# Reading the Surface of uS17 Through an Antibody's Loops

What does an antibody meet when it settles on this protein? It meets a run of strand edges and the loops beside them, a surface with several positive charges, a few negative ones, and small greasy patches between. The target is the small ribosomal subunit protein uS17 from Chloroflexota, and the binder is an antibody Fv, one heavy and one light variable domain. Every structure here, and every gain or loss in binding, is computed, not measured.

Target sequence: MTNKRRRLVGIVVKQSGEKTVSVKVTRTTKHRLYRKVLRVSEHYLVHDENNDVNIGDEVVIVESRPISKLKRWCVENVSRASSVQKTATLEDSED

Starting design, heavy then light chain: VH: EVQLQESGPSLVKPSQTLSLTCSVTGDSSSILMLSWIRKFPGNKLEYMGYIEYDGDTDYHPSLKSRISITRDTSKNQYYLQLNSVTTEDTATYYCASSSISVWGAGTTVTVSS VL: DIVLTQSPATLSVTPGDSVSLSCRASQSIYRPLHWYQQKSHESPRLLIKYASRRLSGIPSRFSGSGSGTDFTLSINSVETEDFGMYFCQQGKDLLATFGGGTKLEIK

Folding the sequences together gives this model.
């Protein structure tokens, strides 16, 4: 399958359902006319099939078919854990 | 890979401001947010608040009127300021990573005249 | 605000006993309920995340279960190094809450 799906990086800020998290995506923009750096944040409802992300994790979310009316994104991976236990968060993986 | 250490005074008088520093060593770029937590005598924990990598903060409702969490990214330091302390603020203060998985060693602060 | 109620407050046991610690939330937090251990003279240590996911390096005698409002930490065959405080923490949002703790002590 060779789909090119849109991906965003954000921080998990809330558990919104059994397999649903809210992810804050912050972008920095520069206002040319005023020479100000602006931060713009948006929140996305994201499906976490495995329930394995923590609040505060940096995650990559990928655009998907709507899982529900409001949920069009899935967690693809945890790109940066909010702790030093990057390899210790999956008890049933390797060890 | 990341170590956290709290520092500051061990004794503060009532009505004064408690100021603590959390110093981060090791892979400081992995800290996405920093939390402050305190443990009272009697072994009760209270989550005080956090600061995110983009500077956003939020605080326990009971502390909002007198707490401030700030940072200096150039020094890899985070700061807790608690104004107008009373003896009920006597506790061991910890900083912790955002998933609250890495904790500092803690620093005990006594508020007394 | 979400209130976490831990019971019992103190649990006195002999090494080798098996125990269960309870944490109840005032409203549903789904699954992000985390368990910490704090031994004497140490900082808290994360044991279990998401109600049941044991961290690497945590002994298999520790296990967690539950969802929604009722959560349990189980320790099969308590060892002498297990005595200390145990706390639950809700991770439903960034502003966390801790339970009141359960002290596990030697009988």

The prefix H: marks the binder's heavy chain and L: its light chain; residues without a prefix belong to the target. Numbers run sequentially along each chain shown, not by an antibody numbering scheme.

In the starting model, the heavy chain faces K24, R39 and R80, with acidic D57 and E58 nearby. The light chain covers the stretch from V13 to E18 and reaches N51, V53, N54 and I55. Each step below replaces one or two residues in the best design so far.

## The first loops of both chains

Begin in CDR-L1, where L:Y30 lays its aromatic ring across the target's Q15, S16, G17 and E18. Does L:Y30H make this binder a better binder?

Result: No, a worse one, by prediction, so the starting design remains the best design so far. The model does not place the histidine reliably, so no new contacts can be read from it. Histidine's ring is smaller and more polar than tyrosine's, and it probably covers this stretch less well.

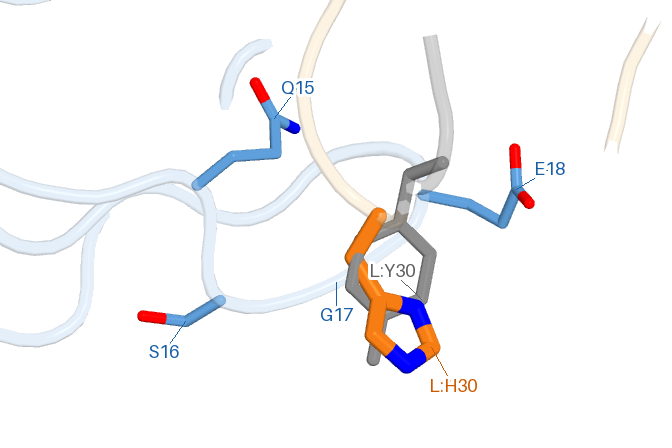
Close-up of L:Y30H laid onto the earlier design's pose, with the old side chain gray, the new one orange, and the target's Q15, S16, G17 and E18 blue. In every panel, a dashed line is a polar contact in that particular model; a bond that most other predictions lack is treated as absent in the text.

Now cross to CDR-H1. H:S30 sits at the edge of the interface, making only slight contact with the target's S82 and K86. Describe the change in predicted affinity resulting from H:S30N.

Result: Predicted affinity holds steady, and the best design so far is unchanged. The modelled pose shifts a little, and the asparagine just grazes A81. One small polar residue takes over from another where little was touching, which may be why so little changes.

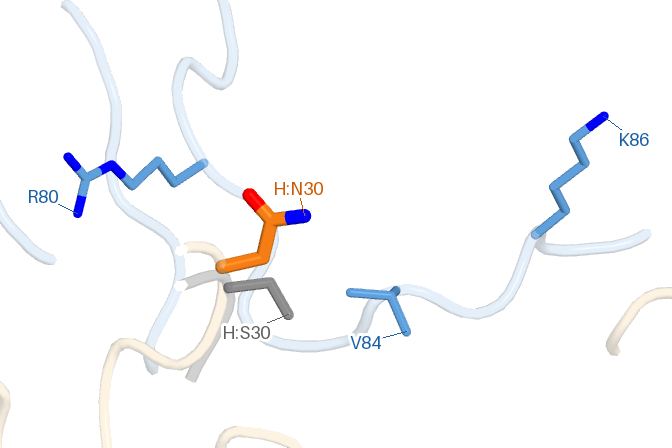
Close-up of H:S30N, with the target's R80, V84 and K86.

Return to L:Y30, still resting on Q15, S16, G17 and E18. If a smaller ring does not serve, what about a larger one? Would L:Y30W be a step backward for this binder?

Result: Yes, predicted binding worsens, and the tyrosine stays. The tryptophan has no dependable position in the model. A bigger aromatic surface is not enough here; its bulk probably fits this stretch poorly.

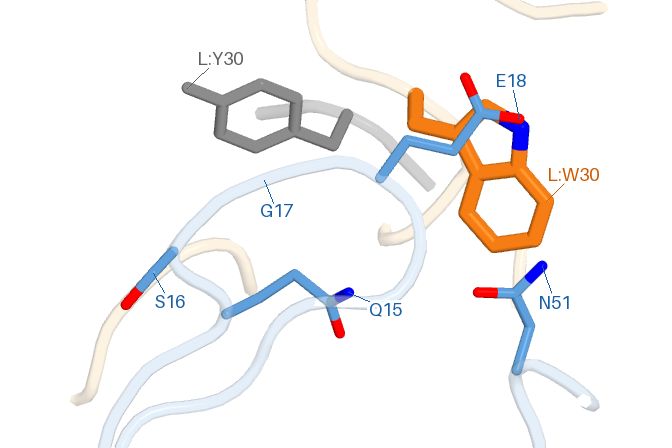
Close-up of L:Y30W, with the target's Q15, S16, G17, E18 and N51.

The next step makes two replacements together. In CDR-H2, H:D56 forms salt bridges with the target's K24 and R39, and H:D56S removes that negative charge. In CDR-L1, L:Y30D swaps the familiar ring for a short acid. Does the pair H:D56S and L:Y30D make this binder a better binder?

Result: No, a worse one, the prediction says, and the best design so far stands. Neither new side chain is placed reliably. Losing a charge opposite K24 and R39 could hurt, and so could losing the ring, but this step cannot divide the blame.

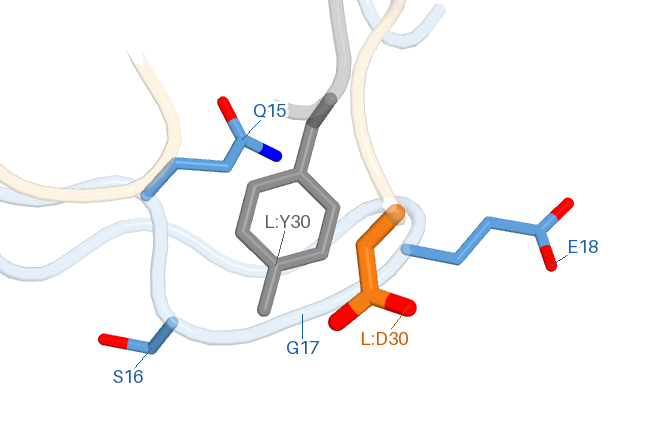
Close-up of L:Y30D, with the target's Q15, S16, G17 and E18.

Back in CDR-H1, H:S29 hydrogen-bonds to the target's R80 through its backbone, not its side chain. Describe the change in predicted affinity resulting from H:S29V.

Result: Predicted affinity holds steady, so the serine is kept. The valine only skims R80, and the backbone hydrogen bond is no longer seen. That bond, it seems, contributes little by itself.

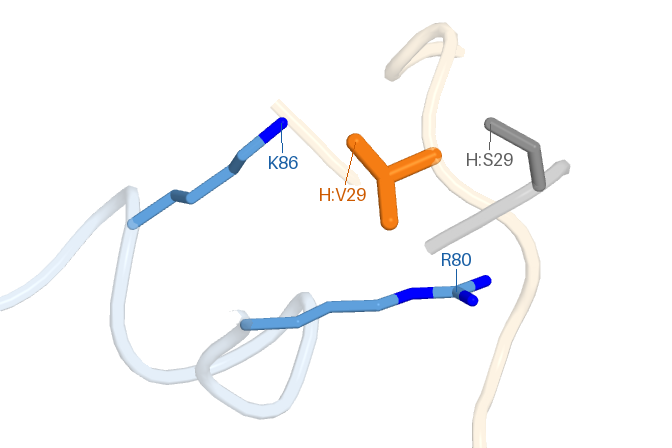
Close-up of H:S29V, with the target's R80 and K86.

One more question for L:Y30 and its four neighbors, Q15, S16, G17 and E18: what if the side chain is removed altogether? Would L:Y30G be a step backward for this binder?

Result: Yes, binding is predicted to worsen, and the best design so far keeps its tyrosine. The model gives no trustworthy placement for the glycine. With no side chain, glycine cannot offer the cover a ring provides, which is the likely reason.

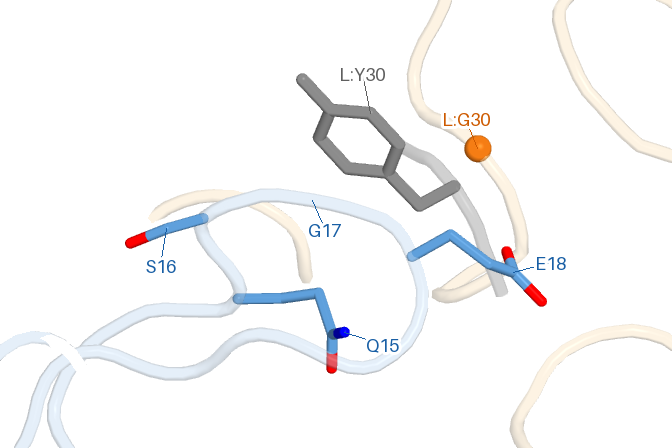
Close-up of L:Y30G, with the target's Q15, S16, G17 and E18.

## The heavy chain's second and third loops

Two replacements arrive together again. In CDR-H2, H:Y53 leans on the target's I11, and H:Y53R puts a long positive side chain there. In CDR-H3, H:S98 makes only a faint contact with S82, and H:S98Q lengthens it. Do H:Y53R and H:S98Q together make this binder a better binder?

Result: Yes, they do, in the prediction, and the double variant becomes the best design so far. H:R53 forms a salt bridge with E58, though it also sits near R80, which carries the same positive charge. H:Q98 now rests against S82. The modelled pose shifts, and L:S56 gains a backbone-to-backbone hydrogen bond with K86. The new charge pairing and the longer reach may both help, but the step does not separate them.

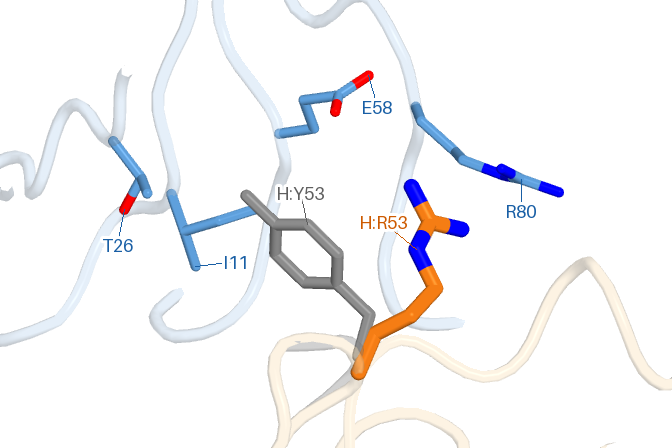
Close-up of H:Y53R, with the target's I11, T26, E58 and R80.

## The light chain's third loop and the heavy chain's first

In CDR-L3, L:L94 does two jobs. Its side chain lies against the target's V13 and I55, and its backbone hydrogen-bonds with the backbone of V13. Describe the change in predicted affinity resulting from L:L94I, a replacement of nearly equal size and greasiness.

Result: Predicted affinity falls, and the leucine stays. The isoleucine still covers V13 and I55, but the backbone hydrogen bond is gone. Elsewhere, L:D93 gains a salt bridge with K14, while H:D54 loses its backbone hydrogen bond to R39 and L:Y50 loses one to the backbone of I55. Since the greasy contact survives, the lost hydrogen bonds are the likelier cause.

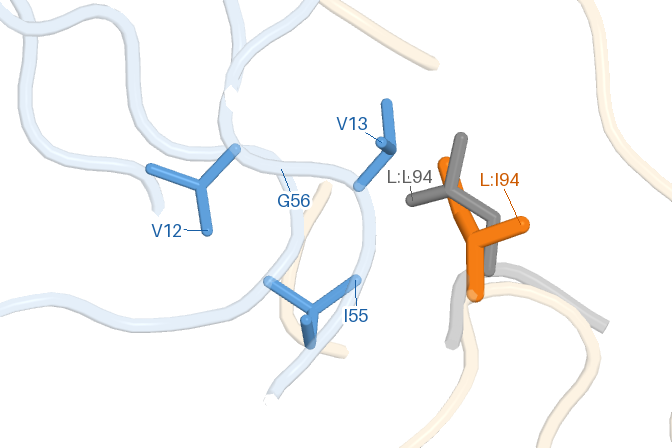
Close-up of L:L94I, with the target's V12, V13, I55 and G56.

In CDR-H1 of the best design so far, H:L32 touches the target's R80 and S82. Proline is more compact and more rigid. Would H:L32P be a step backward for this binder?

Result: No, more like standing still, as far as the prediction can tell, so the leucine is retained. The proline touches I11 and E58 instead. H:S99 gains a hydrogen bond to D57, while the backbone hydrogen bonds from H:S29 to R80 and between L:S56 and K86 disappear. These gains and losses may roughly cancel.

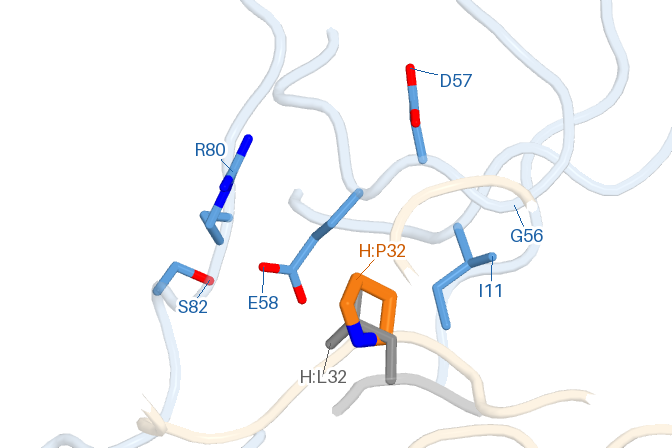
Close-up of H:L32P, with the target's I11, G56, D57, E58, R80 and S82.

Next door to L:L94, L:D93 rests against the target's K14, a negative residue beside a positive one. Threonine is of similar size but uncharged. Does L:D93T make this binder a better binder?

Result: Yes, it does, according to the prediction, and this variant is now the best design so far. The threonine still rests against K14, and across the interface H:R53 now lies against R80. The contacts do not explain the gain; on charge alone, one might have expected the aspartate to be preferred.

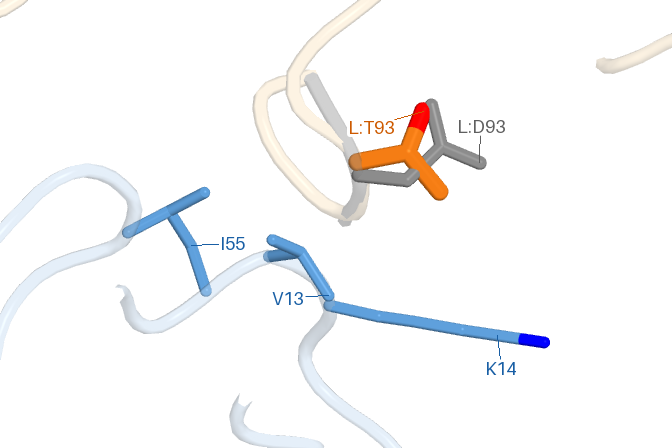
Close-up of L:D93T, with the target's V13, K14 and I55.

In the same loop, L:G91 has no side chain and only just meets the target's I55. Could a large ring make more of that greasy neighbor? Describe the change in predicted affinity resulting from L:G91F.

Result: Predicted affinity falls, and the glycine is kept. The phenylalanine does cover I55, and H:D54 gains a hydrogen bond to T26. But H:L32 and H:S99 lose their contacts with S82, and H:R53 loses its contact with R80. The ring's bulk probably disturbs more than it adds.

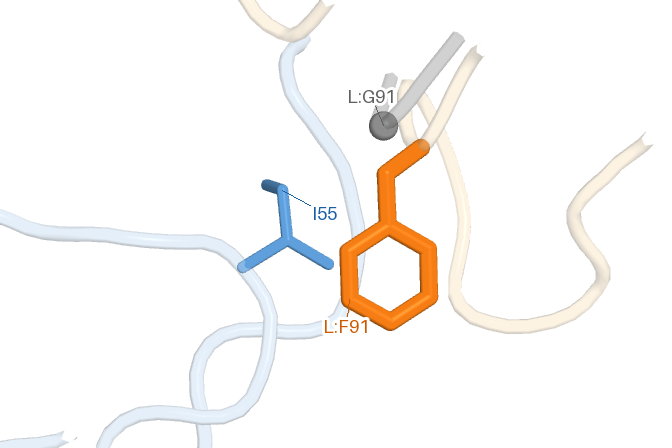
Close-up of L:G91F, with the target's I55.

## The heavy-chain loops and the light chain's second loop

In CDR-H3, H:Q98 now sits against the target's S83. What if it is shortened to serine again, with everything else in the best design so far left alone? Would H:Q98S be a step backward for this binder?

Result: Yes, binding worsens in the prediction, and the glutamine remains. The serine meets S82 instead of S83, and H:S99 gives up its hydrogen bond to S82, though it still touches that residue. The shorter side chain probably reaches too little of this loop.

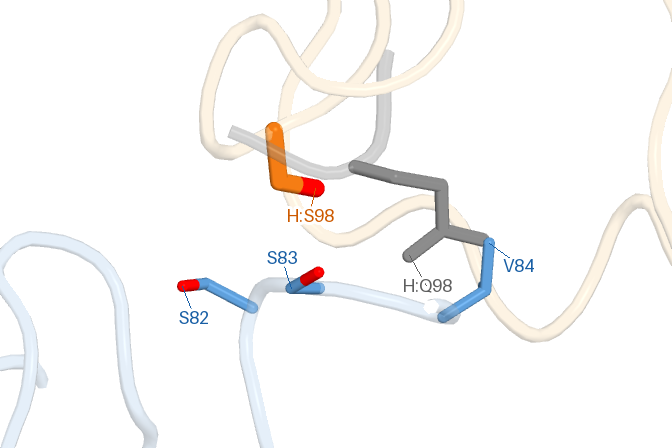
Close-up of H:Q98S, with the target's S82, S83 and V84.

Two replacements come together once more. In CDR-H2, H:R53 lies along the target's R80 despite their matching charges, and H:R53N removes the positive charge. In CDR-L2, L:L55 rests on Q85, and L:L55M offers a longer, more flexible side chain. Does the pair H:R53N and L:L55M make this binder a better binder?

Result: No, a worse one, by prediction, and both original residues stay. H:N53 hardly reaches R80, while L:M55 covers Q85 and adds T87. The shorter H:N53 may be the weak point, given that L:M55 gains contact, but the two were not tested apart.

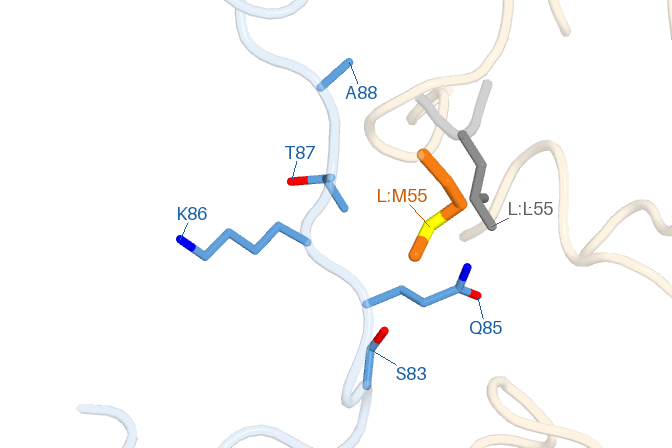
Close-up of L:L55M, with the target's S83, Q85, K86, T87 and A88.

H:S29 returns, with its backbone hydrogen bond to the target's R80. Valine made little difference here; tryptophan is far larger. Describe the change in predicted affinity resulting from H:S29W.

Result: Predicted affinity falls, and by a wide margin, so the serine holds its place. The model cannot settle on a position for the tryptophan. Sheer size is the likely problem, since the modest valine was tolerated.

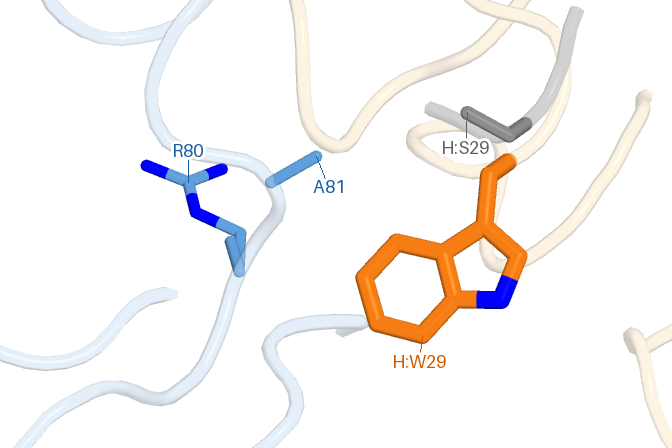
Close-up of H:S29W, with the target's R80 and A81.

In CDR-H2, H:E52 forms a salt bridge with the target's K24. Leucine cannot make one. Would H:E52L be a step backward for this binder?

Result: No, a step forward, the prediction says, and this variant becomes the best design so far. H:L52 has only a glancing contact with K24. Meanwhile, the side chain of H:Q98 gains a hydrogen bond to the backbone of V84, and H:L32 and H:R53 lose contacts with S82 and R80. These changes do not clearly explain the gain, though H:D56 still forms a salt bridge with K24.

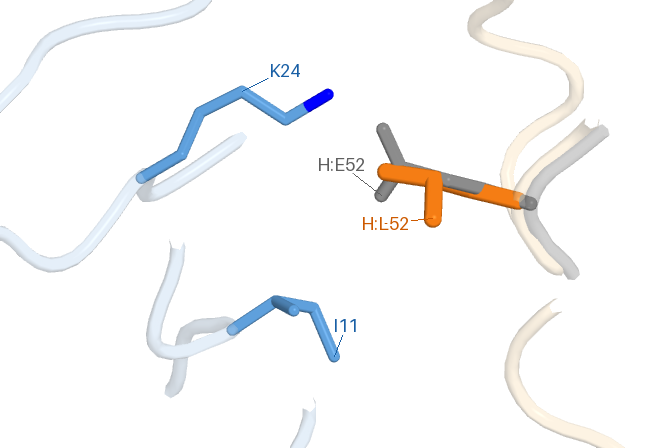
Close-up of H:E52L, with the target's I11 and K24.

## The finished interface

The best design overall carries H:E52L, H:Y53R, H:S98Q and L:D93T. It is predicted to bind far better than the starting design, and its modelled interface deserves moderate confidence.

Final design, heavy then light chain: VH: EVQLQESGPSLVKPSQTLSLTCSVTGDSSSILMLSWIRKFPGNKLEYMGYILRDGDTDYHPSLKSRISITRDTSKNQYYLQLNSVTTEDTATYYCASQSISVWGAGTTVTVSS VL: DIVLTQSPATLSVTPGDSVSLSCRASQSIYRPLHWYQQKSHESPRLLIKYASRRLSGIPSRFSGSGSGTDFTLSINSVETEDFGMYFCQQGKTLLATFGGGTKLEIK

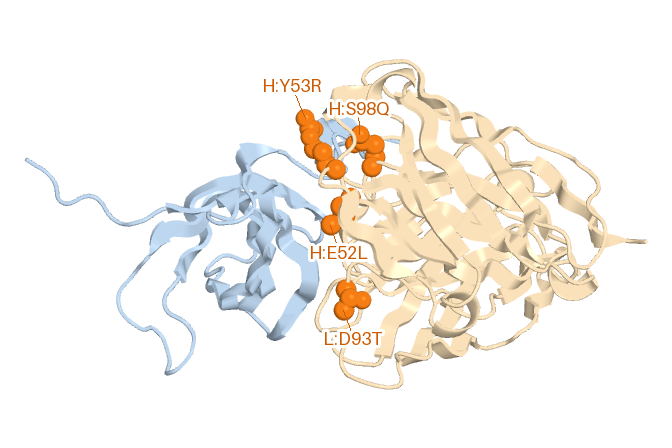
The whole final complex, with the target pale blue, the binder pale orange, and the side chains that differ from the start shown as orange spheres.

## What this target wants from a binder

Over Q15 to E18, the predictions favor a tyrosine at L:30. Histidine, tryptophan and glycine each did worse alone, and aspartate did worse alongside a second change. Against V13 and I55, they favor leucine at L:94, where even isoleucine costs something, and no bulk at L:91.

Beside K14, they favor uncharged threonine over aspartate at L:93. Near K24, they favor leucine over glutamate at H:52. So an acid opposite a lysine is not automatically worth keeping. H:D56 also pairs with K24, but its value is unsettled, because it was replaced only together with L:Y30.

Along S82 to V84, they favor a side chain with the reach of glutamine at H:98; going back to serine alone was unfavorable. Arginine at H:53 looks useful near E58 and R80, but it arrived with one other change and was replaced with another, so its own share is uncertain.

Near R80, H:29 should stay small: serine and valine rank alike, while tryptophan is strongly disfavored. H:30 and H:32 look more forgiving, at least toward the single replacement tried at each. The broad advice the predictions favor is to match size closely, protect backbone hydrogen bonds around V13, and test charge pairs instead of assuming they help.